A binder for this site on bacterial thioredoxin had to reconcile different kinds of chemistry. The surface consisted mostly of loops, where the nonpolar rings of a tryptophan and a proline lay close to polar backbone groups. Covering such rings is generally favorable, but burying backbone has a cost unless new hydrogen bonds replace those made with water.

The target sequence was: MISTSDANFEAEVLQSDVPVLVDFWAEWCGPCKMIAPILDEIAGEFEGRVKVAKLNIDENSTTPPKYGVRGIPTLMLFKNGEVDATQVGALSKSQLVNFLNDNL

The starting binder, a nanobody, was: QLQLVESGGGLVQPGGSLRLSCEASGFKYRIDVDGWYRQAPGKQRELVAYIQSDGSTHYADSVKGRFTISRDNAKNTVYLQMNSLRPEDTAIYYCAKGDLDYTGVVTIYWGKGTPVTVSS

The predicted pose of the binder on its target:
């Protein structure tokens, strides 16, 4: 799972040839930390089909409001530089796999 | 009608102190985390400090040893004690509160901000 930032979001997410699942999170967010290991597993299982990235909202204050992020965790699937699908809240691994299979 | 009201900002000389307060009303349940952020002109908003429901705290490196966050649960109020103030602490200070719901989402609510100016 890769880290992205306000500075590299264009290059790493919007210009990616592969869809990118972005996890908006913060260190103080308990539910965010619960899904982090699940997202690491998914990054390995979907290698080549989706890139999994995370963006810390305390360290990166520009991107979250640009995409209307008001609560965390928020997962956004980007395809061809645009938001394709959004999931808000902590999900089980099976729910996340279904979300990706439904939208990839 | 969820409301966050900051107070205690103002003009202070370098080396001085200020105590900011943030009173919350209309929150219906548990507040998982309380935080203070600041935004100087032309800069991104940055985290200053947060305090979690279990009382654990975190501070930005730039304020460690000078600022203290605390909370009075009976008054639903969060404080930021700012000591040894420097000109680079000049900013609008915002309180923020994270409200965890049953779906596992922490929604972030922001105050309107209170200006702090540190200048001779």
């Amino acid at each position: 799972m890769i880290s992205t930032s306000d500075a590299n979001f264009e290059a790493e997410v919007l210009q990616s040839d592969v869809p990118v699942l972005v996890d908006f999170w913060a260190e103080w967010c308990g539910p965010c930390k619960m899904i982090a290991p699940i997202l690491d597993e998914i990054a390995g299982e979907f290698e080549g089909r989706v890139k999994v990235a995370k963006l810390n909202i305390d360290e990166n204050s520009t991107t979250p409001p640009k995409y209307g992020v008001r609560g965390i965790p928020t997962l956004m699937l980007f395809k061809n530089g645009e938001v394709d699908a959004t999931q808000v809240g902590a999900l089980s691994k099976s729910q996340l796999v279904n979300f990706l299979n439904d939208n990839l | 009608q969820l409301q966050l009201v900051e107070s205690g900002g103002g003009l202070v000389q370098p080396g001085g102190s200020l105590r900011l307060s943030c009173e919350a009303s209309g929150f219906k349940y548990r507040i998982d985390v309380d935080g203070w952020y600041r935004q100087a002109p032309g800069k991104q908003r940055e985290l200053v400090a947060y305090i979690q429901s279990d009382g654990s705290t975190h501070y930005a490196d730039s304020v460690k040893g000078r600022f203290t966050i605390s909370r009075d649960n009976a008054k639903n109020t969060v404080y930021l004690q700012m000591n040894s103030l420097r000109p680079e602490d000049t900013a609008i200070y915002y309180c923020a509160k994270g409200d965890l719901d049953y779906t596992g989402v922490v929604t972030i609510y922001w105050g309107k901000g209170t200006p702090v100016t540190v200048s001779s």

Residues are numbered sequentially along each chain, not by an antibody convention. All structures were generated by a model and all effects on binding were predicted from them, with nothing measured.

At the start, binder residues V33, Y50, Q52, V106 and I108 gathered around target W28. The binder's CDR3 loop paired with the backbone of target R70 and I72, while its framework met target D6, D58 and T62. Each mutant was made from, and compared with, the working design, meaning the best one up to that point.

## Mutant 1: V33M

V33M improved predicted binding and was kept. This CDR1 residue lay against target W28 both before and after the swap. Methionine is longer and more flexible than valine, and its sulfur interacts well with aromatic rings, so it may have fitted the indole more closely.

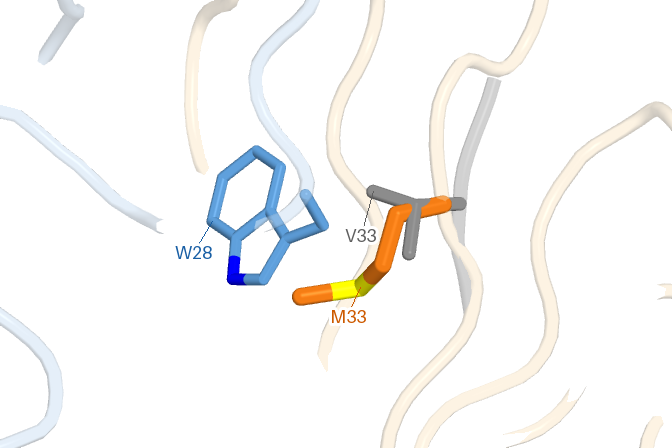
V33M is shown beside target W28, with the old side chain in gray, the new one in orange and the target in blue. In every panel, a dashed line is a polar contact in that particular model; some don't hold up in repeat predictions, and the text doesn't count them.

## Mutant 2: Y50F

Y50F was strongly disfavored by the calculation, and tyrosine stayed. Either ring at this CDR2 position rested on target W28, so the contacts did not explain the loss. The swap removed only a hydroxyl, which suggested that a wholly nonpolar ring suited these surroundings poorly.

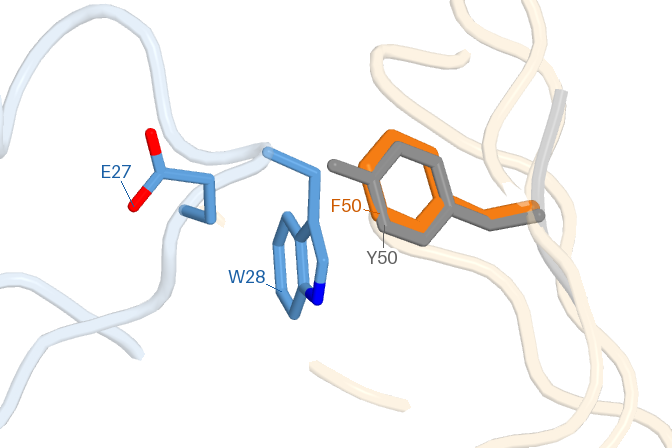
Y50F is shown with target E27 and W28.

## Mutant 3: V105Y

With V105Y the modelled interaction became stronger, and the swap joined the working design. In CDR3, valine had touched target G71 and V88. Tyrosine kept both, extended to I72 and G89, and hydrogen-bonded to the G71 backbone. Nearby, binder T103 gained a backbone hydrogen bond with target A90, while binder L100 drew away from target P31. The broad ring probably suited a patch where glycines left the main chain accessible.

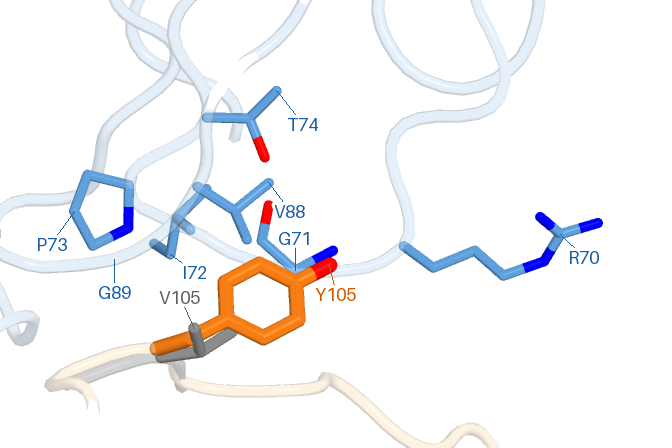
V105Y is shown among target residues including G71, I72, V88 and G89.

## Mutant 4: D32I+Q52L

D32I+Q52L was superior by the score, and both swaps were carried forward. In CDR1, aspartate had only grazed target W28 and G30, whereas isoleucine settled against W28. In CDR2, leucine gave up glutamine's hydrogen bond to the W28 backbone and most of its contact with that residue. Binder R45 also gained a backbone hydrogen bond to target S61. Replacing a charge with hydrocarbon beside the indole may have helped, but neither swap was tested alone.

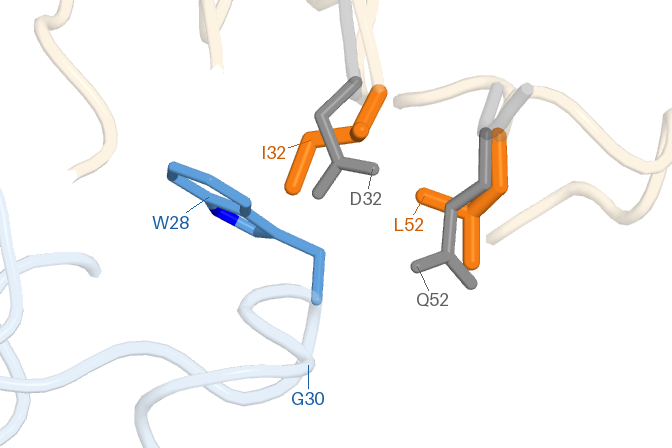
D32I+Q52L is shown with target W28 and G30.

## Mutant 5: L100Y

L100Y left predicted binding unchanged and was not kept. Tyrosine in CDR3 lay against target P31, which leucine had scarcely reached, and binder I108 gained contact with target I72. However, the backbone bond between binder T103 and target A90 disappeared, possibly offsetting those gains.

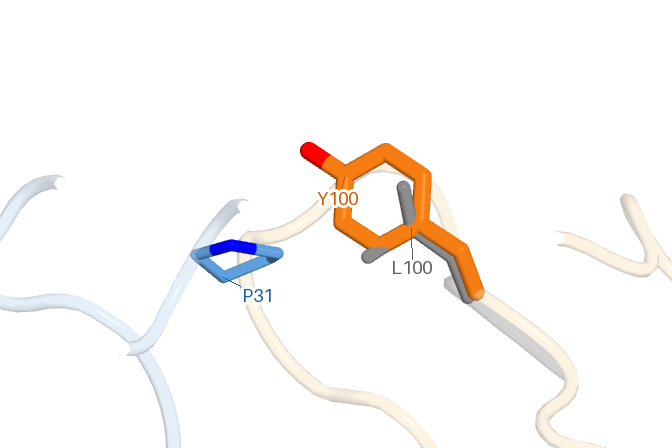
L100Y is shown beside target P31.

## Mutant 6: Y50T

Y50T scored about level with the working design, which retained tyrosine. Threonine lost the contact with target W28 and found no stable substitute, and binder R45 lost its bond to target S61. A ring was therefore dispensable here. Given the phenylalanine result, a polar group seemed to matter more.

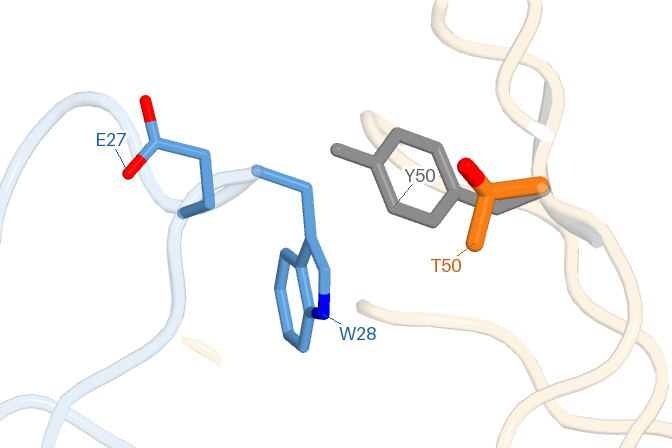
Y50T is shown with target E27 and W28.

## Mutant 7: V106I

The calculation neither favored nor disfavored V106I, so valine remained. Isoleucine preserved this CDR3 position's contacts with target W28 and P31 and its backbone bond to I72, and also reached C29. Binder I108 picked up target G71, but binder G104 lost its backbone bond to target A90. The extra carbon apparently fitted without net benefit.

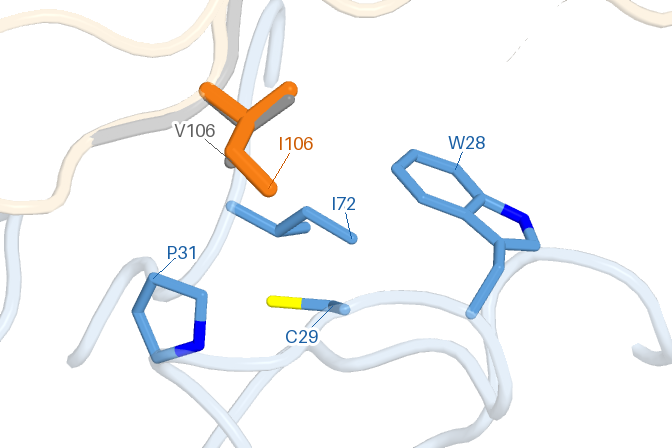
V106I is shown with target W28, C29, P31 and I72.

## Mutant 8: I108L

I108L made no appreciable difference to the modelled interaction and was set aside. Both isomers leaned on target W28 and paired with the backbone of target R70. The branching of this CDR3 side chain seemed unimportant to either role.

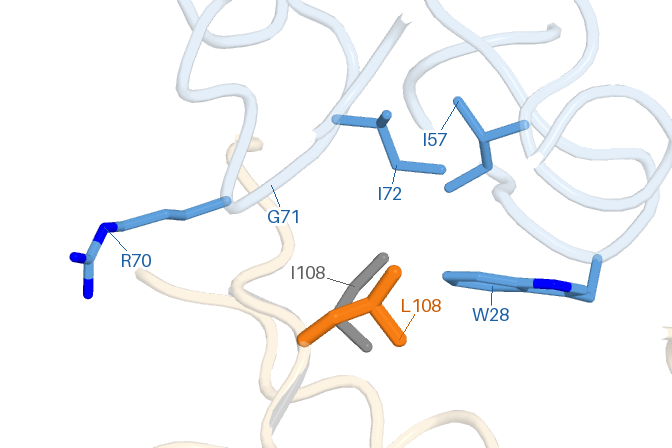
I108L is shown with target W28, I57, R70, G71 and I72.

## Mutant 9: Y102D

Predicted binding held steady with Y102D, which was not adopted. Neither residue made lasting contact with the target, which probably explained why this CDR3 position tolerated a change from an aromatic ring to a small acid.

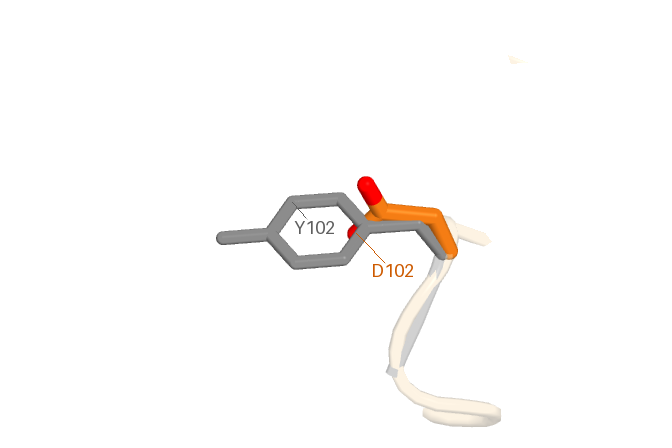
Y102D is shown with no target residue close enough to be drawn.

## Mutant 10: T103F

T103F was comparable by the score, and threonine stayed. This CDR3 residue bonded to target A90 through its main chain, which phenylalanine could do equally well. The ring added no contact of its own, although binder L100 returned to target P31.

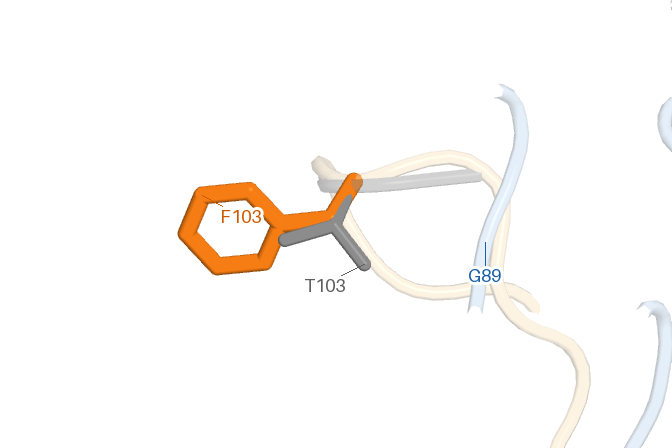
T103F is shown near target G89.

## Mutant 11: L100M+T103L

The L100M+T103L mutant was expected to bind about as well as the working design, and neither swap was kept. Methionine made fuller contact with target P31 than leucine had, while binder L103 maintained the backbone bond to target A90. Once again, covering the proline brought no evident reward.

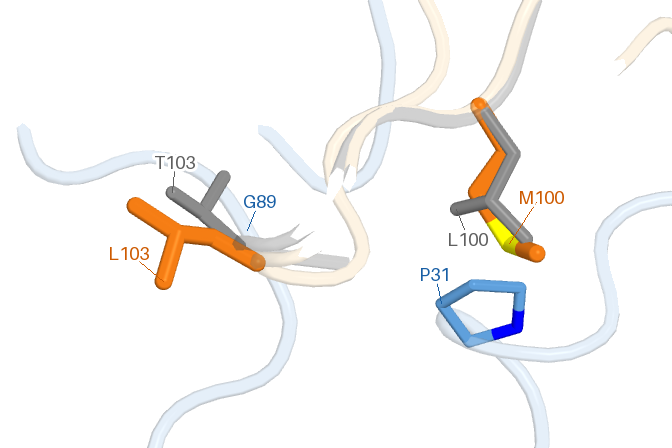
L100M+T103L is shown with target P31 and G89.

## Mutant 12: Y105H

Y105H left the modelled interaction about as strong as before, and tyrosine was retained. Histidine still covered target G71, I72 and V88, but lacked the hydrogen bond to G71 and the contact with G89. Tyrosine's earlier advantage over valine may thus have come more from a flat ring than from that bond.

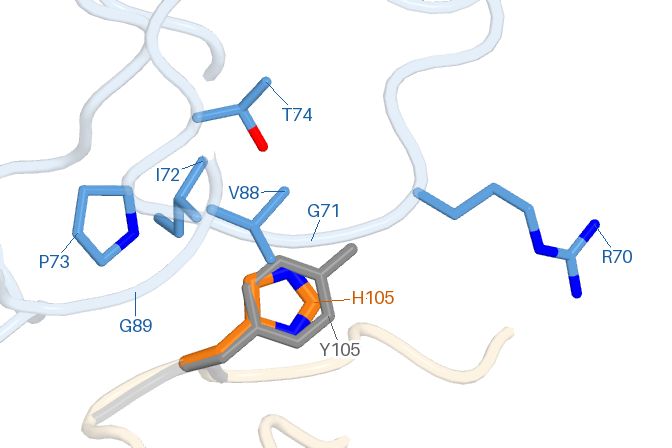
Y105H is shown among target residues including G71, I72, V88 and G89.

## Mutant 13: T103L

On its own, T103L did not shift predicted binding and was passed over. The backbone bond to target A90 persisted with leucine, as it had with threonine and phenylalanine, consistent with a position that worked through its main chain.

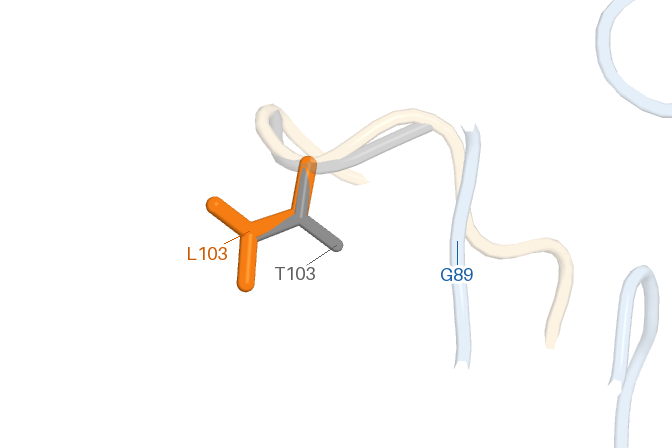
T103L is shown near target G89.

## Mutant 14: Y50N

The calculation was indifferent to Y50N, so the working design stood. Asparagine only brushed target W28, where tyrosine had made firm contact. Binder L100 regained target P31, and binder L47 lost target D58. Asparagine is polar, like tyrosine and threonine, which supported the inference that phenylalanine had suffered from a lack of polarity.

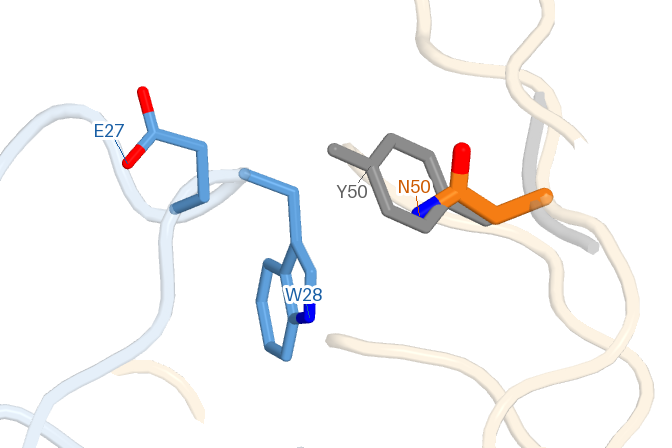
Y50N is shown with target E27 and W28.

## Mutant 15: G104A

G104A was neither superior nor inferior by the score, and glycine remained. Alanine kept this CDR3 position's backbone bond to target A90 and added contacts with P31 and A90. There appeared to be room for a methyl group, but little to gain from it.

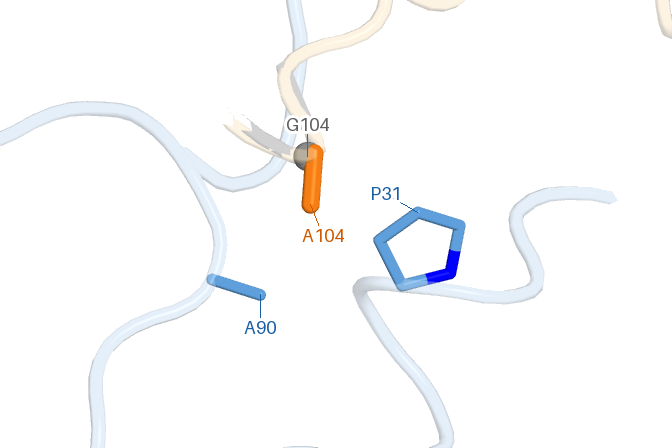
G104A is shown with target P31 and A90.

## Mutant 16: K28F+L100E

Predicted binding was unchanged by K28F+L100E, and the pair was dropped. Binder position 28, in CDR1, had no stable target contact with either side chain. Glutamate engaged target P31 more than leucine had, and binder V106 gained contact with target I72. Against this, binder R45 and G104 lost their bonds to target S61 and A90, respectively, and binder Y105 left target G89.

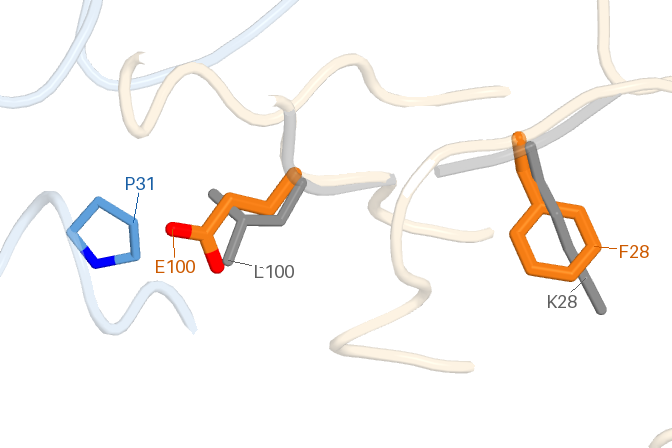
K28F+L100E is shown with target P31.

## Mutant 17: L100E

L100E alone was also expected to be an equivalent binder and was not kept. Glutamate again met target P31, presumably through its methylene groups, and binder V106 reached target I72. Binder G104 lost its bond to target A90, and binder Y105 its contact with target G89. The matching outcome suggested that K28F had contributed little.

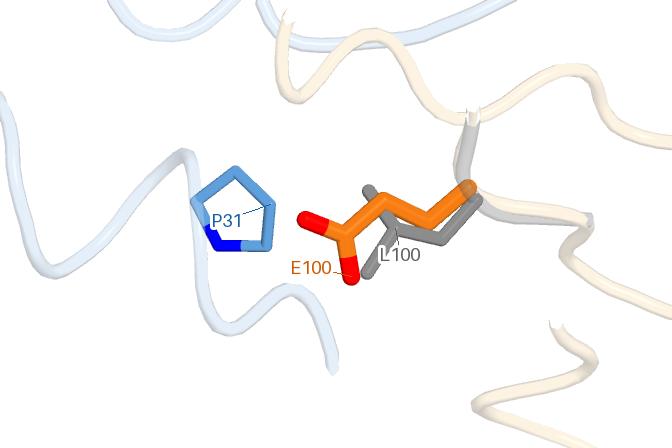
L100E is shown beside target P31.

## The resulting design

The best design overall carried D32I+V33M+Q52L+V105Y. It was far superior to the start by the score, and its interface was predicted with confidence.

Its sequence was: QLQLVESGGGLVQPGGSLRLSCEASGFKYRIIMDGWYRQAPGKQRELVAYILSDGSTHYADSVKGRFTISRDNAKNTVYLQMNSLRPEDTAIYYCAKGDLDYTGYVTIYWGKGTPVTVSS

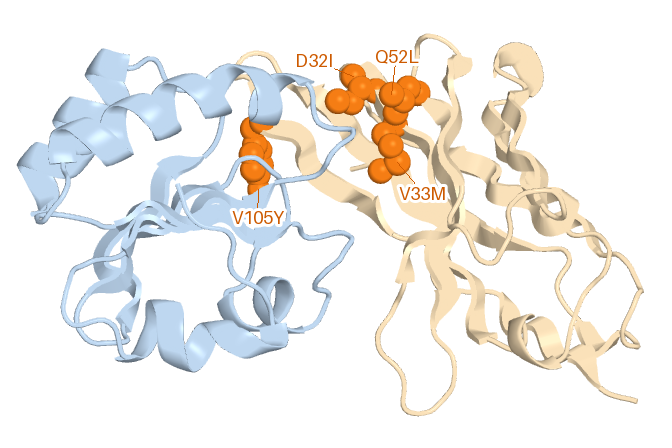
The whole complex is shown with the target in pale blue, the binder in pale orange and the side chains that differ from the start as orange spheres.

## What the target favored

The predictions favored a largely nonpolar enclosure for target W28, formed by binder I32, M33, V106 and I108 alongside Y50. Methionine was preferred to valine at 33, whereas I32 was supported only in combination with L52. Closely related aliphatic residues served equally at 106 and 108. At binder position 105, the preference was for a flat ring, tyrosine or histidine, over target G71, I72 and V88.

Much of the polar recognition came from main chain, with binder positions 103 and 104 bonded to target A90, 106 to I72, and 108 to R70. In the framework, Y37 and L47 met target D58, Q44 bonded to D6 and T62, and R45 to S61, although none of these was varied.

The swap to avoid was phenylalanine at binder position 50, where every tolerated residue carried a polar group. The calculation gave no reason to pursue extra contact with target P31 from binder positions 100 or 104, or to alter side chains that made no contact themselves.